Biochemist: The target is a bacterial peptidyl-prolyl cis-trans isomerase: MPPLQDNTVVILSYIGKLDNGEIFQKIDVEAPIKATLGSSELPPMVEEAVRNMTPGESTSVRVPPEEGFGPRQKILLQEIENKEFIERVKPKPGMIITLNAQKDGAEEPVPVPATIMEINGDTVLVDYNHPLAGHHLTYDVTLIAVE

The starting design is a 94-residue minibinder: MSKLKITIILMDPSFYKDVIKFKSAKSFVKKHGKLLKEQVKLILDYLGNDEEEKEVIEFLKEFLKKPDDFNDYQIQRLTKIIFYYGALILFENQ

Computed backbone of the complex, before any changes:
């Protein structure tokens, strides 16, 4: 059985799961997607698996963090001193916020999402990692058709 | 002297929540498209013409050109790129 080549159009469904059972992406078999192989339209390890499948086949693909949303990096934890924020917002650990980062001298801030980890006095510990960083991903893939 | 200054301004937690509980590319781009475009432009300025990042640069340019053509995976990949380079830009300029 030869692998499906670039520019082949496939119709598939897939469900992306974390090890804790949470679903982070769902494409149901009742509403499948159409994708062109070689066009960066699928997760790379899902696309590689699909190239070796036949219509009707299902497979499970395990993806390490390096191939997923990246490793969780401790250097992306930052302590920010901001008494006004703490007094006004009264943040709590686990709260999801958007921080505006502004370069010295710039007029337009850049919104940067973060998770609040700890509050210590006038200091907030925030985490800039992607929310799904550090997770192994499991994709349950069903190839429905090849066009 | 150029330094990155981080200030905490009133948050919109819906962006972070929508990254975690992703519904669809269409709804995400409709709601967050301005933020996505601003982040992409910052990353493109940072990358310049870096030959080693040519594929990422082309992906980001295509998003600015046709944001509504990106599917669910492509938008989730875009969030991965935004978080990765956003953090890289922030920490390299400290």
């Amino acid at each position: 059985m030869p692998p499906l080549q670039d520019n082949t159009v496939v119709i598939l469904s897939y469900i992306g799961k974390l090890d804790n059972g949470e679903i982070f992406q769902k494409i149901d078999v009742e509403a499948p997607i159409k994708a062109t192989l070689g066009s960066s339209e699928l997760p790379p390890m899902v696309e590689e698996a699909v190239r070796n499948m036949t219509p009707g086949e299902s497979t499970s693909v395990r993806v390490p963090p390096e191939e997923g949303f990246g490793p969780r990096q401790k250097i992306l934890l930052q302590e920010i001193e901001n008494k006004e924020f703490i007094e006004r917002v009264k943040p709590k650990p686990g709260m999801i916020i958007t921080l505006n980062a502004q370069k010295d001298g710039a007029e337009e801030p850049v919104p940067v999402p973060a998770t609040i980890m700890e509050i210590n006095g006038d200091t907030v510990l925030v985490d800039y990692n992607h929310p799904l960083a550090g997770h192994h991903l499991t994709y349950d893939v069903t190839l429905i058709a090849v066009e | 002297m150029s330094k990155l200054k981080i200030t905490i301004i009133l948050m919109d937690p819906s962006f972070y929540k929508d990254v975690i509980k992703f519904k669809s590319a269409k709804s995400f781009v409709k709601k967050h498209g301005k933020l996505l475009k601003e982040q992409v432009k910052l990353i493109l300025d940072y990358l310049g013409n870096d030959e080693e990042e040519k594929e990422v640069i082309e992906f980001l340019k295509e998003f600015l050109k046709k944001p509504d053509d990106f599917n669910d995976y492509q938008i989730q990949r875009l969030t991965k790129i935004i978080f990765y380079y956003g953090a890289l830009i922030l920490f390299e300029n400290q």

How does it sit?

Structural biologist: Its first strand pairs with the target's backbone at Asn100 and Gln102. Its first helix meets target Ile96, Thr115 and Pro131, and its fourth runs from target Glu41 past Phe69 and His130 to Tyr128. All structures and binding outcomes here are predicted, not measured.

Biochemist: Binder Met11, in a loop, touches target Ile97 and Thr98. Does p.Met11Val retain, exceed or fall short of the starting binding?

Structural biologist: It is predicted to retain it. Valine keeps Ile97 and trades Thr98 for target Phe85, Val89 and Met95, apparently an even exchange. Methionine stays.

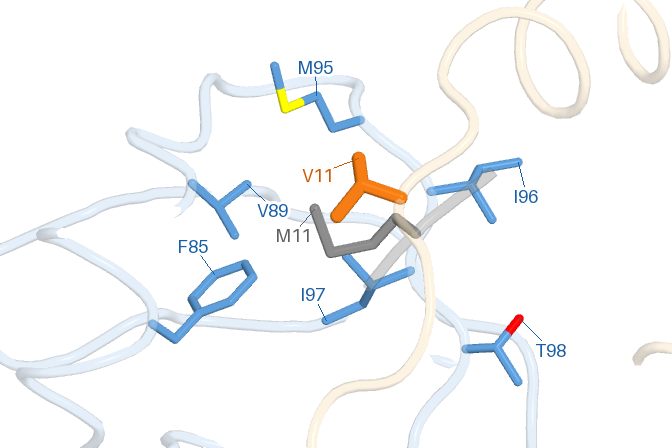
The p.Met11Val site with target Phe85, Val89, Met95, Ile97 and Thr98, showing the old side chain gray, the new orange and target residues blue. These views use one predicted model apiece and draw its polar contacts as dashes; the text goes by what most predictions agree on, which may be fewer bonds.

Biochemist: Phe59, in the binder's third helix, has no steady target contact. Does binding survive p.Phe59Leu intact?

Structural biologist: Yes, and predicted binding improves greatly, making this the best design so far. Leucine has no steady contact either, but binder Pro13 and Lys17 now reach target Ile96, and binder Val19 reaches target His130. Internal repacking may reposition the first helix.

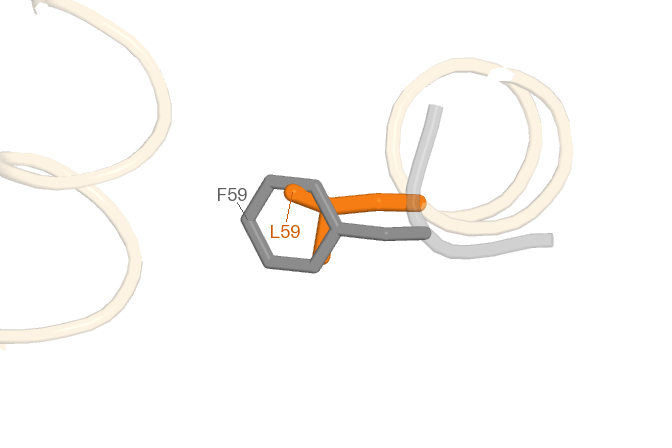
The p.Phe59Leu site, with no target residue close enough to draw.

Biochemist: Binder Phe83, in the fourth helix, lies against target Pro113, His130 and Pro131. What is the impact of p.Phe83Ser?

Structural biologist: Computed binding strength decreases. Serine keeps only His130, probably because a small polar group cannot replace a ring lying against two prolines.

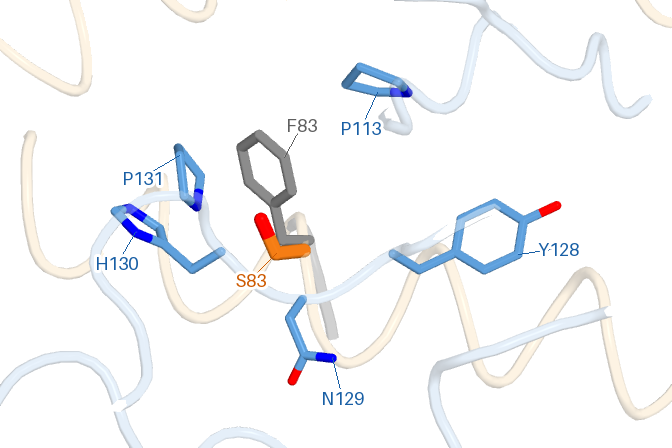
The p.Phe83Ser site with target Pro113, His130 and Pro131.

Biochemist: Binder Tyr16 touches target Ile96, Thr115 and Pro131, while binder Asp72 touches target Ile27. Is p.Tyr16Gln with p.Asp72His worth pursuing?

Structural biologist: No, it is predicted to bind worse. Histidine adds target Gln25, but glutamine keeps only Ile96. Losing the first helix's broad tyrosine ring is a plausible cause, though neither edit is isolated.

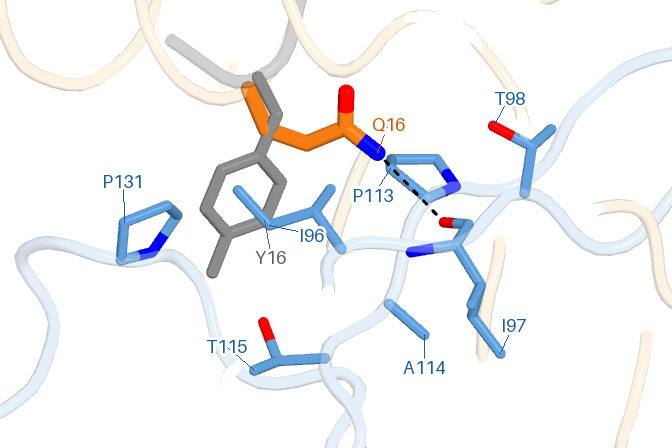
The p.Tyr16Gln site with target Ile96, Thr115 and Pro131.

Biochemist: Back to binder Phe83, against the target's histidine and two prolines. What verdict would you give p.Phe83Leu?

Structural biologist: Unfavourable; modelled binding drops sharply. Leucine holds target Pro113 and His130 but misses Pro131, suggesting that hydrophobicity without the right shape is insufficient. The contacts don't explain why it fares worse than serine.

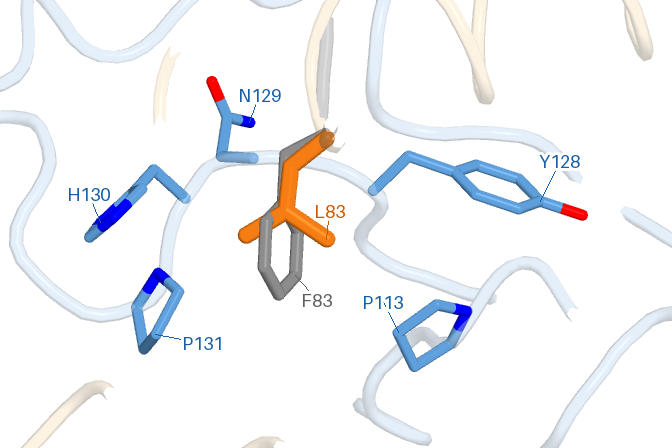
The p.Phe83Leu site with target Pro113, His130 and Pro131.

Biochemist: Binder Thr7 pairs backbones with target Asn100. Binder Gln76 hydrogen-bonds to target Gln25 and touches Phe69. Is p.Thr7Val with p.Gln76Thr worth it?

Structural biologist: Probably not; binding is predicted to fall steeply. Both positions keep those contacts, but binder Phe22 loses its backbone bond to target Phe24. The binder may sit differently, though neither edit alone can be blamed.

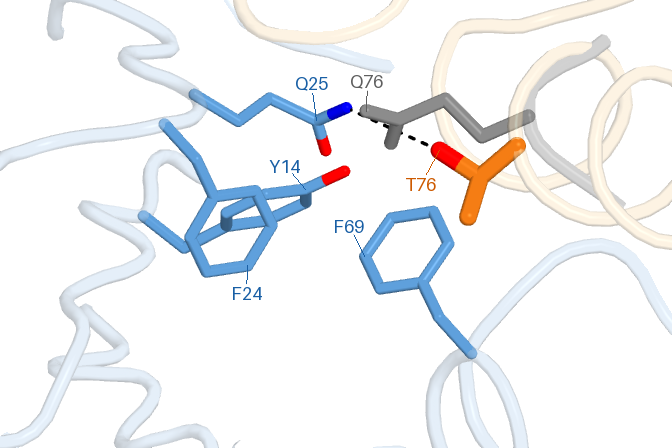
The p.Gln76Thr site with target Phe24, Gln25 and Phe69.

Biochemist: Binder Thr79, in the fourth helix, hydrogen-bonds to target His130. How does p.Thr79Tyr compare with the best design so far?

Structural biologist: Its predicted binding falls far short. Tyrosine loses that bond and only grazes target Pro113. The site probably suits a short polar side chain.

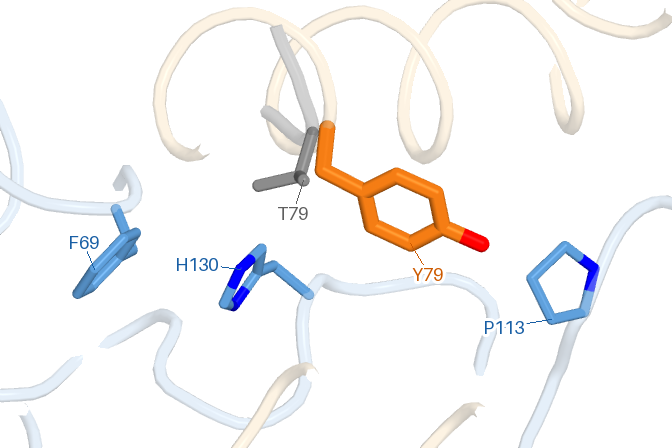
The p.Thr79Tyr site with target Phe69, Pro113 and His130.

Biochemist: Binder Phe91, late in that helix, rests on target Leu76, Gln78 and Tyr128. Does binding survive p.Phe91Tyr?

Structural biologist: Yes, essentially intact in the prediction. Tyrosine keeps only Gln78, while binder Met11 gains a backbone bond to target Ile96, perhaps compensating. The edit is not carried forward.

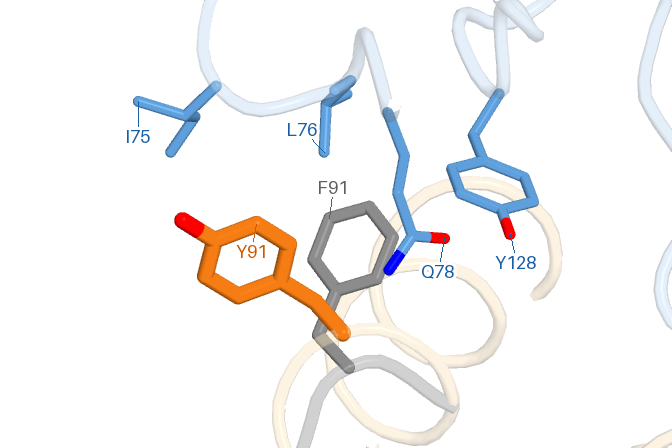
The p.Phe91Tyr site with target Leu76, Gln78 and Tyr128.

Biochemist: Binder Asn71, just before the fourth helix, hydrogen-bonds to the backbone of target Glu41. What does p.Asn71Ser do?

Structural biologist: Predicted binding strength increases, so it joins p.Phe59Leu in the best design so far. Serine keeps the bond and also nestles against Glu41. Binder Tyr73 gains target Pro44, and binder Gln74 bonds to target Ser40's backbone. The shorter side chain may let the helix settle closer.

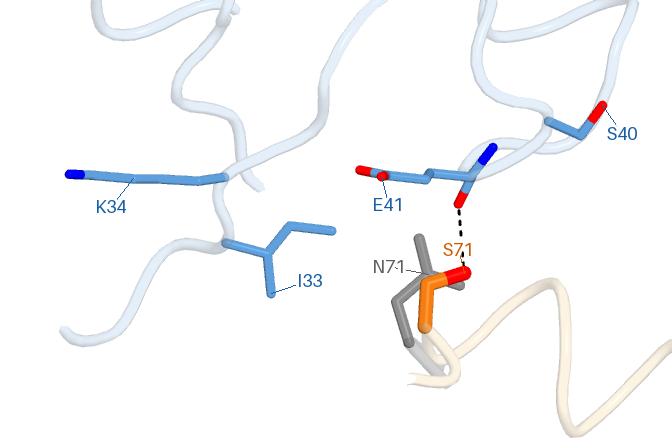
The p.Asn71Ser site with target Ser40 and Glu41.

Biochemist: Binder Lys80 bonds to target Gly68's backbone and touches Phe69, while binder Phe83 still meets the histidine and prolines. Is p.Lys80Ala with p.Phe83Asp worth pursuing?

Structural biologist: No, weaker binding is expected. Alanine keeps Phe69 but loses the bond. Aspartate bonds to target His130's backbone but leaves both prolines. Either loss could matter, as could placing a charge on a largely nonpolar patch.

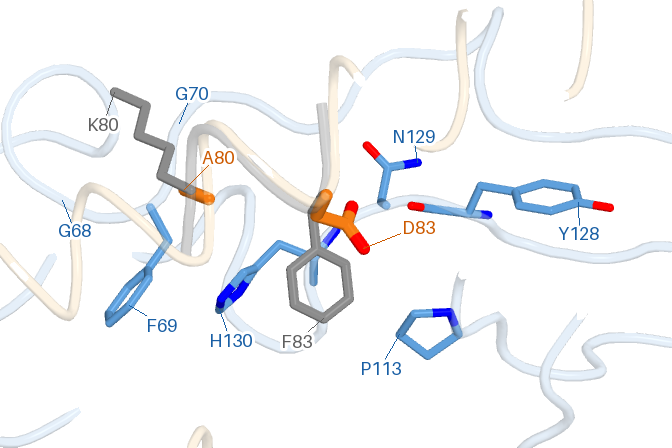
The p.Lys80Ala and p.Phe83Asp sites with target Gly68, Phe69, Pro113 and His130.

Biochemist: Binder Leu42, in the second helix, touches target Val110, and binder Gln76 meets target Gln25 and Phe69. Your verdict on p.Leu42Phe with p.Gln76Met?

Structural biologist: Neutral; computed binding is flat, and neither is kept. Phenylalanine adds target Ala101 and Lys103, while methionine trades the Gln25 hydrogen bond for contact with target Phe24. Gains and losses may cancel.

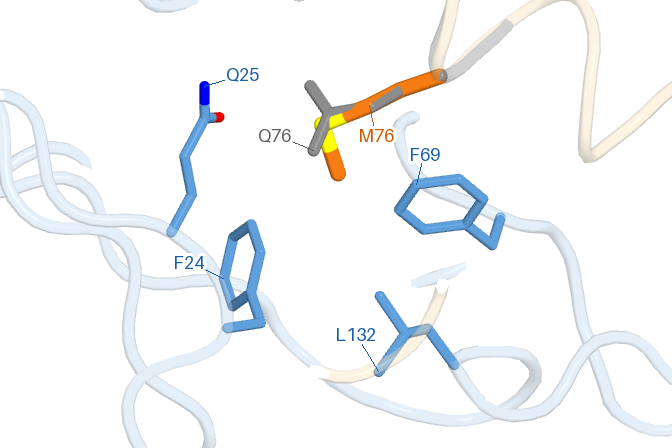
The p.Gln76Met site with target Phe24, Gln25 and Phe69.

Biochemist: Binder Tyr73 covers target Glu41 through Pro44, and binder Lys80 holds target Gly68 and Phe69. Would p.Tyr73Gln with p.Lys80Tyr be worth it?

Structural biologist: Probably not; binding is predicted to fall. Glutamine misses Pro44, and the new tyrosine loses the Gly68 bond. Binder Asp45 also loses its salt bridge to target Lys103. Either edit could be responsible.

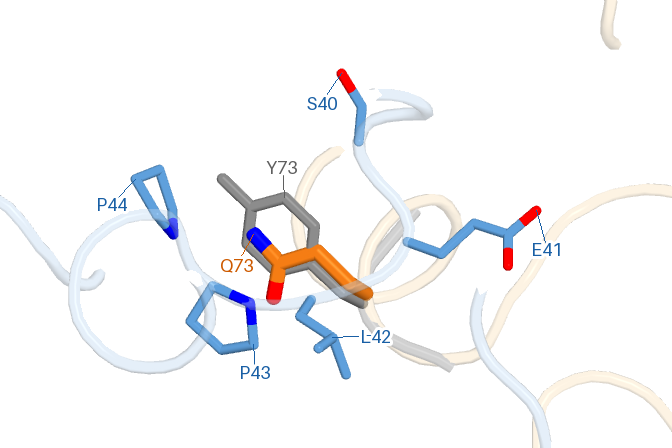
The p.Tyr73Gln site with target Glu41, Leu42, Pro43 and Pro44.

Biochemist: Leu4, on the binder's first strand, touches target Gln102 and Lys103. Does p.Leu4Met match, exceed or trail the best design so far?

Structural biologist: It matches it in predicted binding. Methionine touches the same residues, so either hydrophobic chain seems adequate. Leucine stays.

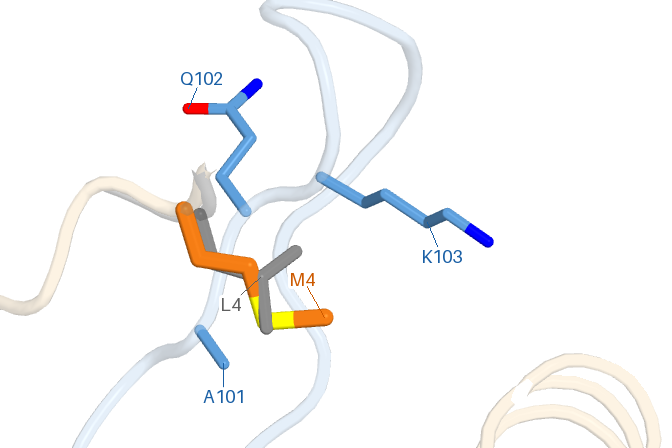
The p.Leu4Met site with target Ala101, Gln102 and Lys103.

Biochemist: Binder Leu42 again, beside target Val110. Does binding survive p.Leu42Met?

Structural biologist: Yes, it is modelled as about the same, and leucine stays. Methionine also leans on Val110, suggesting a tolerant hydrophobic position.

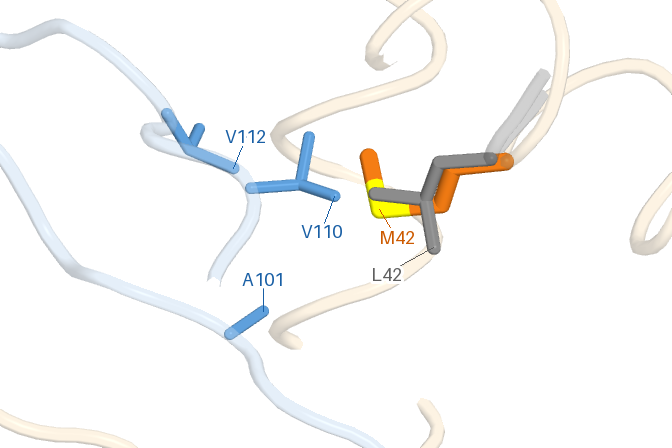
The p.Leu42Met site with target Ala101, Val110 and Val112.

Biochemist: Binder Phe22, in a loop, pairs backbones with target Phe24 and touches Gln25. Binder Phe83 meets target Pro113, His130 and Pro131. What is the impact of p.Phe22Tyr with p.Phe83Trp?

Structural biologist: Predicted binding strength decreases. Those contacts persist, with new hydrogen bonds from tyrosine to Gln25 and from tryptophan to target Asn129's backbone. However, binder Tyr16 and Val19 lose their packing against target Thr115 and His130, respectively. The larger ring may nudge the first helix, though its effect is not isolated.

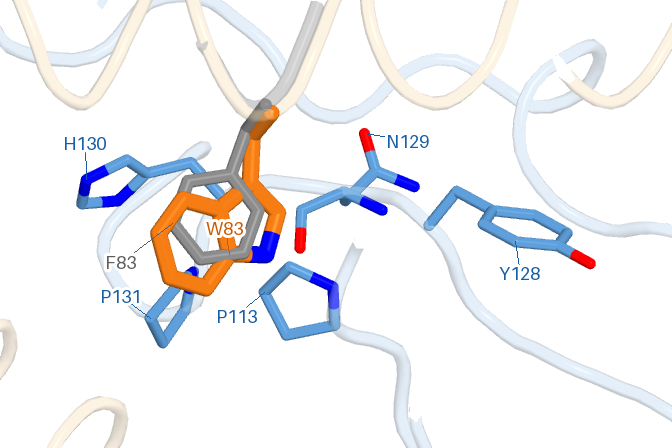
The p.Phe83Trp site with target Pro113, Asn129, His130 and Pro131.

Biochemist: Binder Ile9 pairs backbones with target Thr98 and touches Thr98 and Asn100. Binder Phe91 rests on target Leu76, Gln78 and Tyr128. Is p.Ile9Gly with p.Phe91Ile worth pursuing?

Structural biologist: Yes, it is predicted to bind better, and both are kept. Glycine preserves the strand pairing without a side chain, isoleucine keeps all three partners, and binder Glu38 gains target Val110. The contacts don't clearly explain the gain or which edit supplies it.

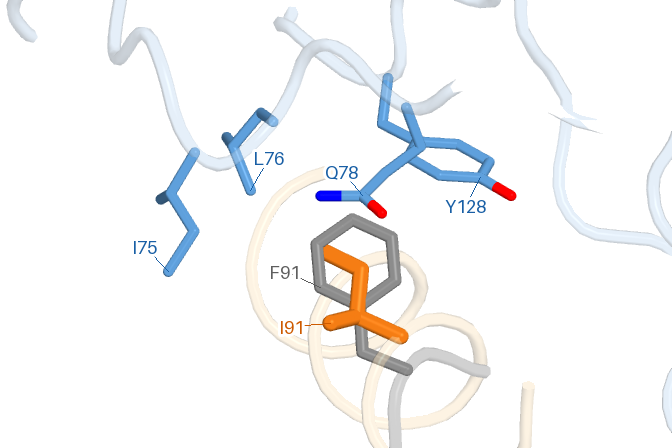
The p.Phe91Ile site with target Leu76, Gln78 and Tyr128.

Biochemist: Which design ranks highest overall?

Structural biologist: The one carrying p.Ile9Gly, p.Phe59Leu, p.Asn71Ser and p.Phe91Ile, with a confidently modelled interface and far better predicted binding than the start: MSKLKITIGLMDPSFYKDVIKFKSAKSFVKKHGKLLKEQVKLILDYLGNDEEEKEVIELLKEFLKKPDDFSDYQIQRLTKIIFYYGALILIENQ

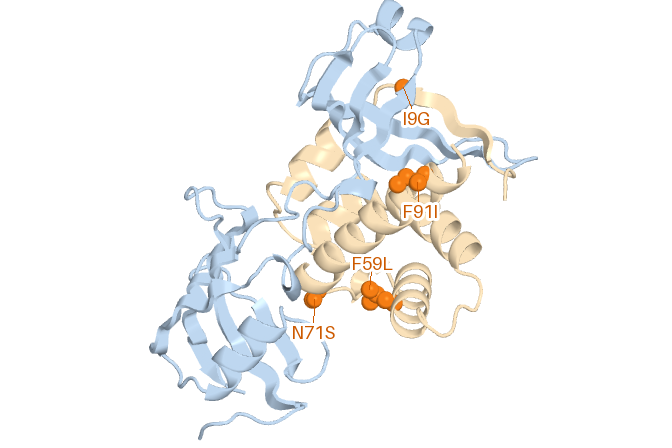
The whole final complex, target pale blue and binder pale orange, with side chains that differ from the start as orange spheres.

Biochemist: So what does this target want from a binder?

Structural biologist: The predictions favor a strand paired with target Thr98, Asn100 and Gln102, plus binder rings Tyr16 and Phe83 against target Pro131. Every variant that ranks worse loses packing between binder position 16 and target Thr115, although that does not prove cause.

Along the binder's fourth helix, they favor a short hydrogen-bonding residue at 79 and, on evidence from paired edits, tyrosine at 73, lysine at 80 and isoleucine at 91, the last alongside glycine at 9. Small, polar Ser71 and Leu59, away from the interface, each help the binder, while its positions 4, 11 and 42 tolerate other hydrophobic residues. The predictions argue against bulk at 79 and against replacing Phe83, even in a variant that adds hydrogen bonds.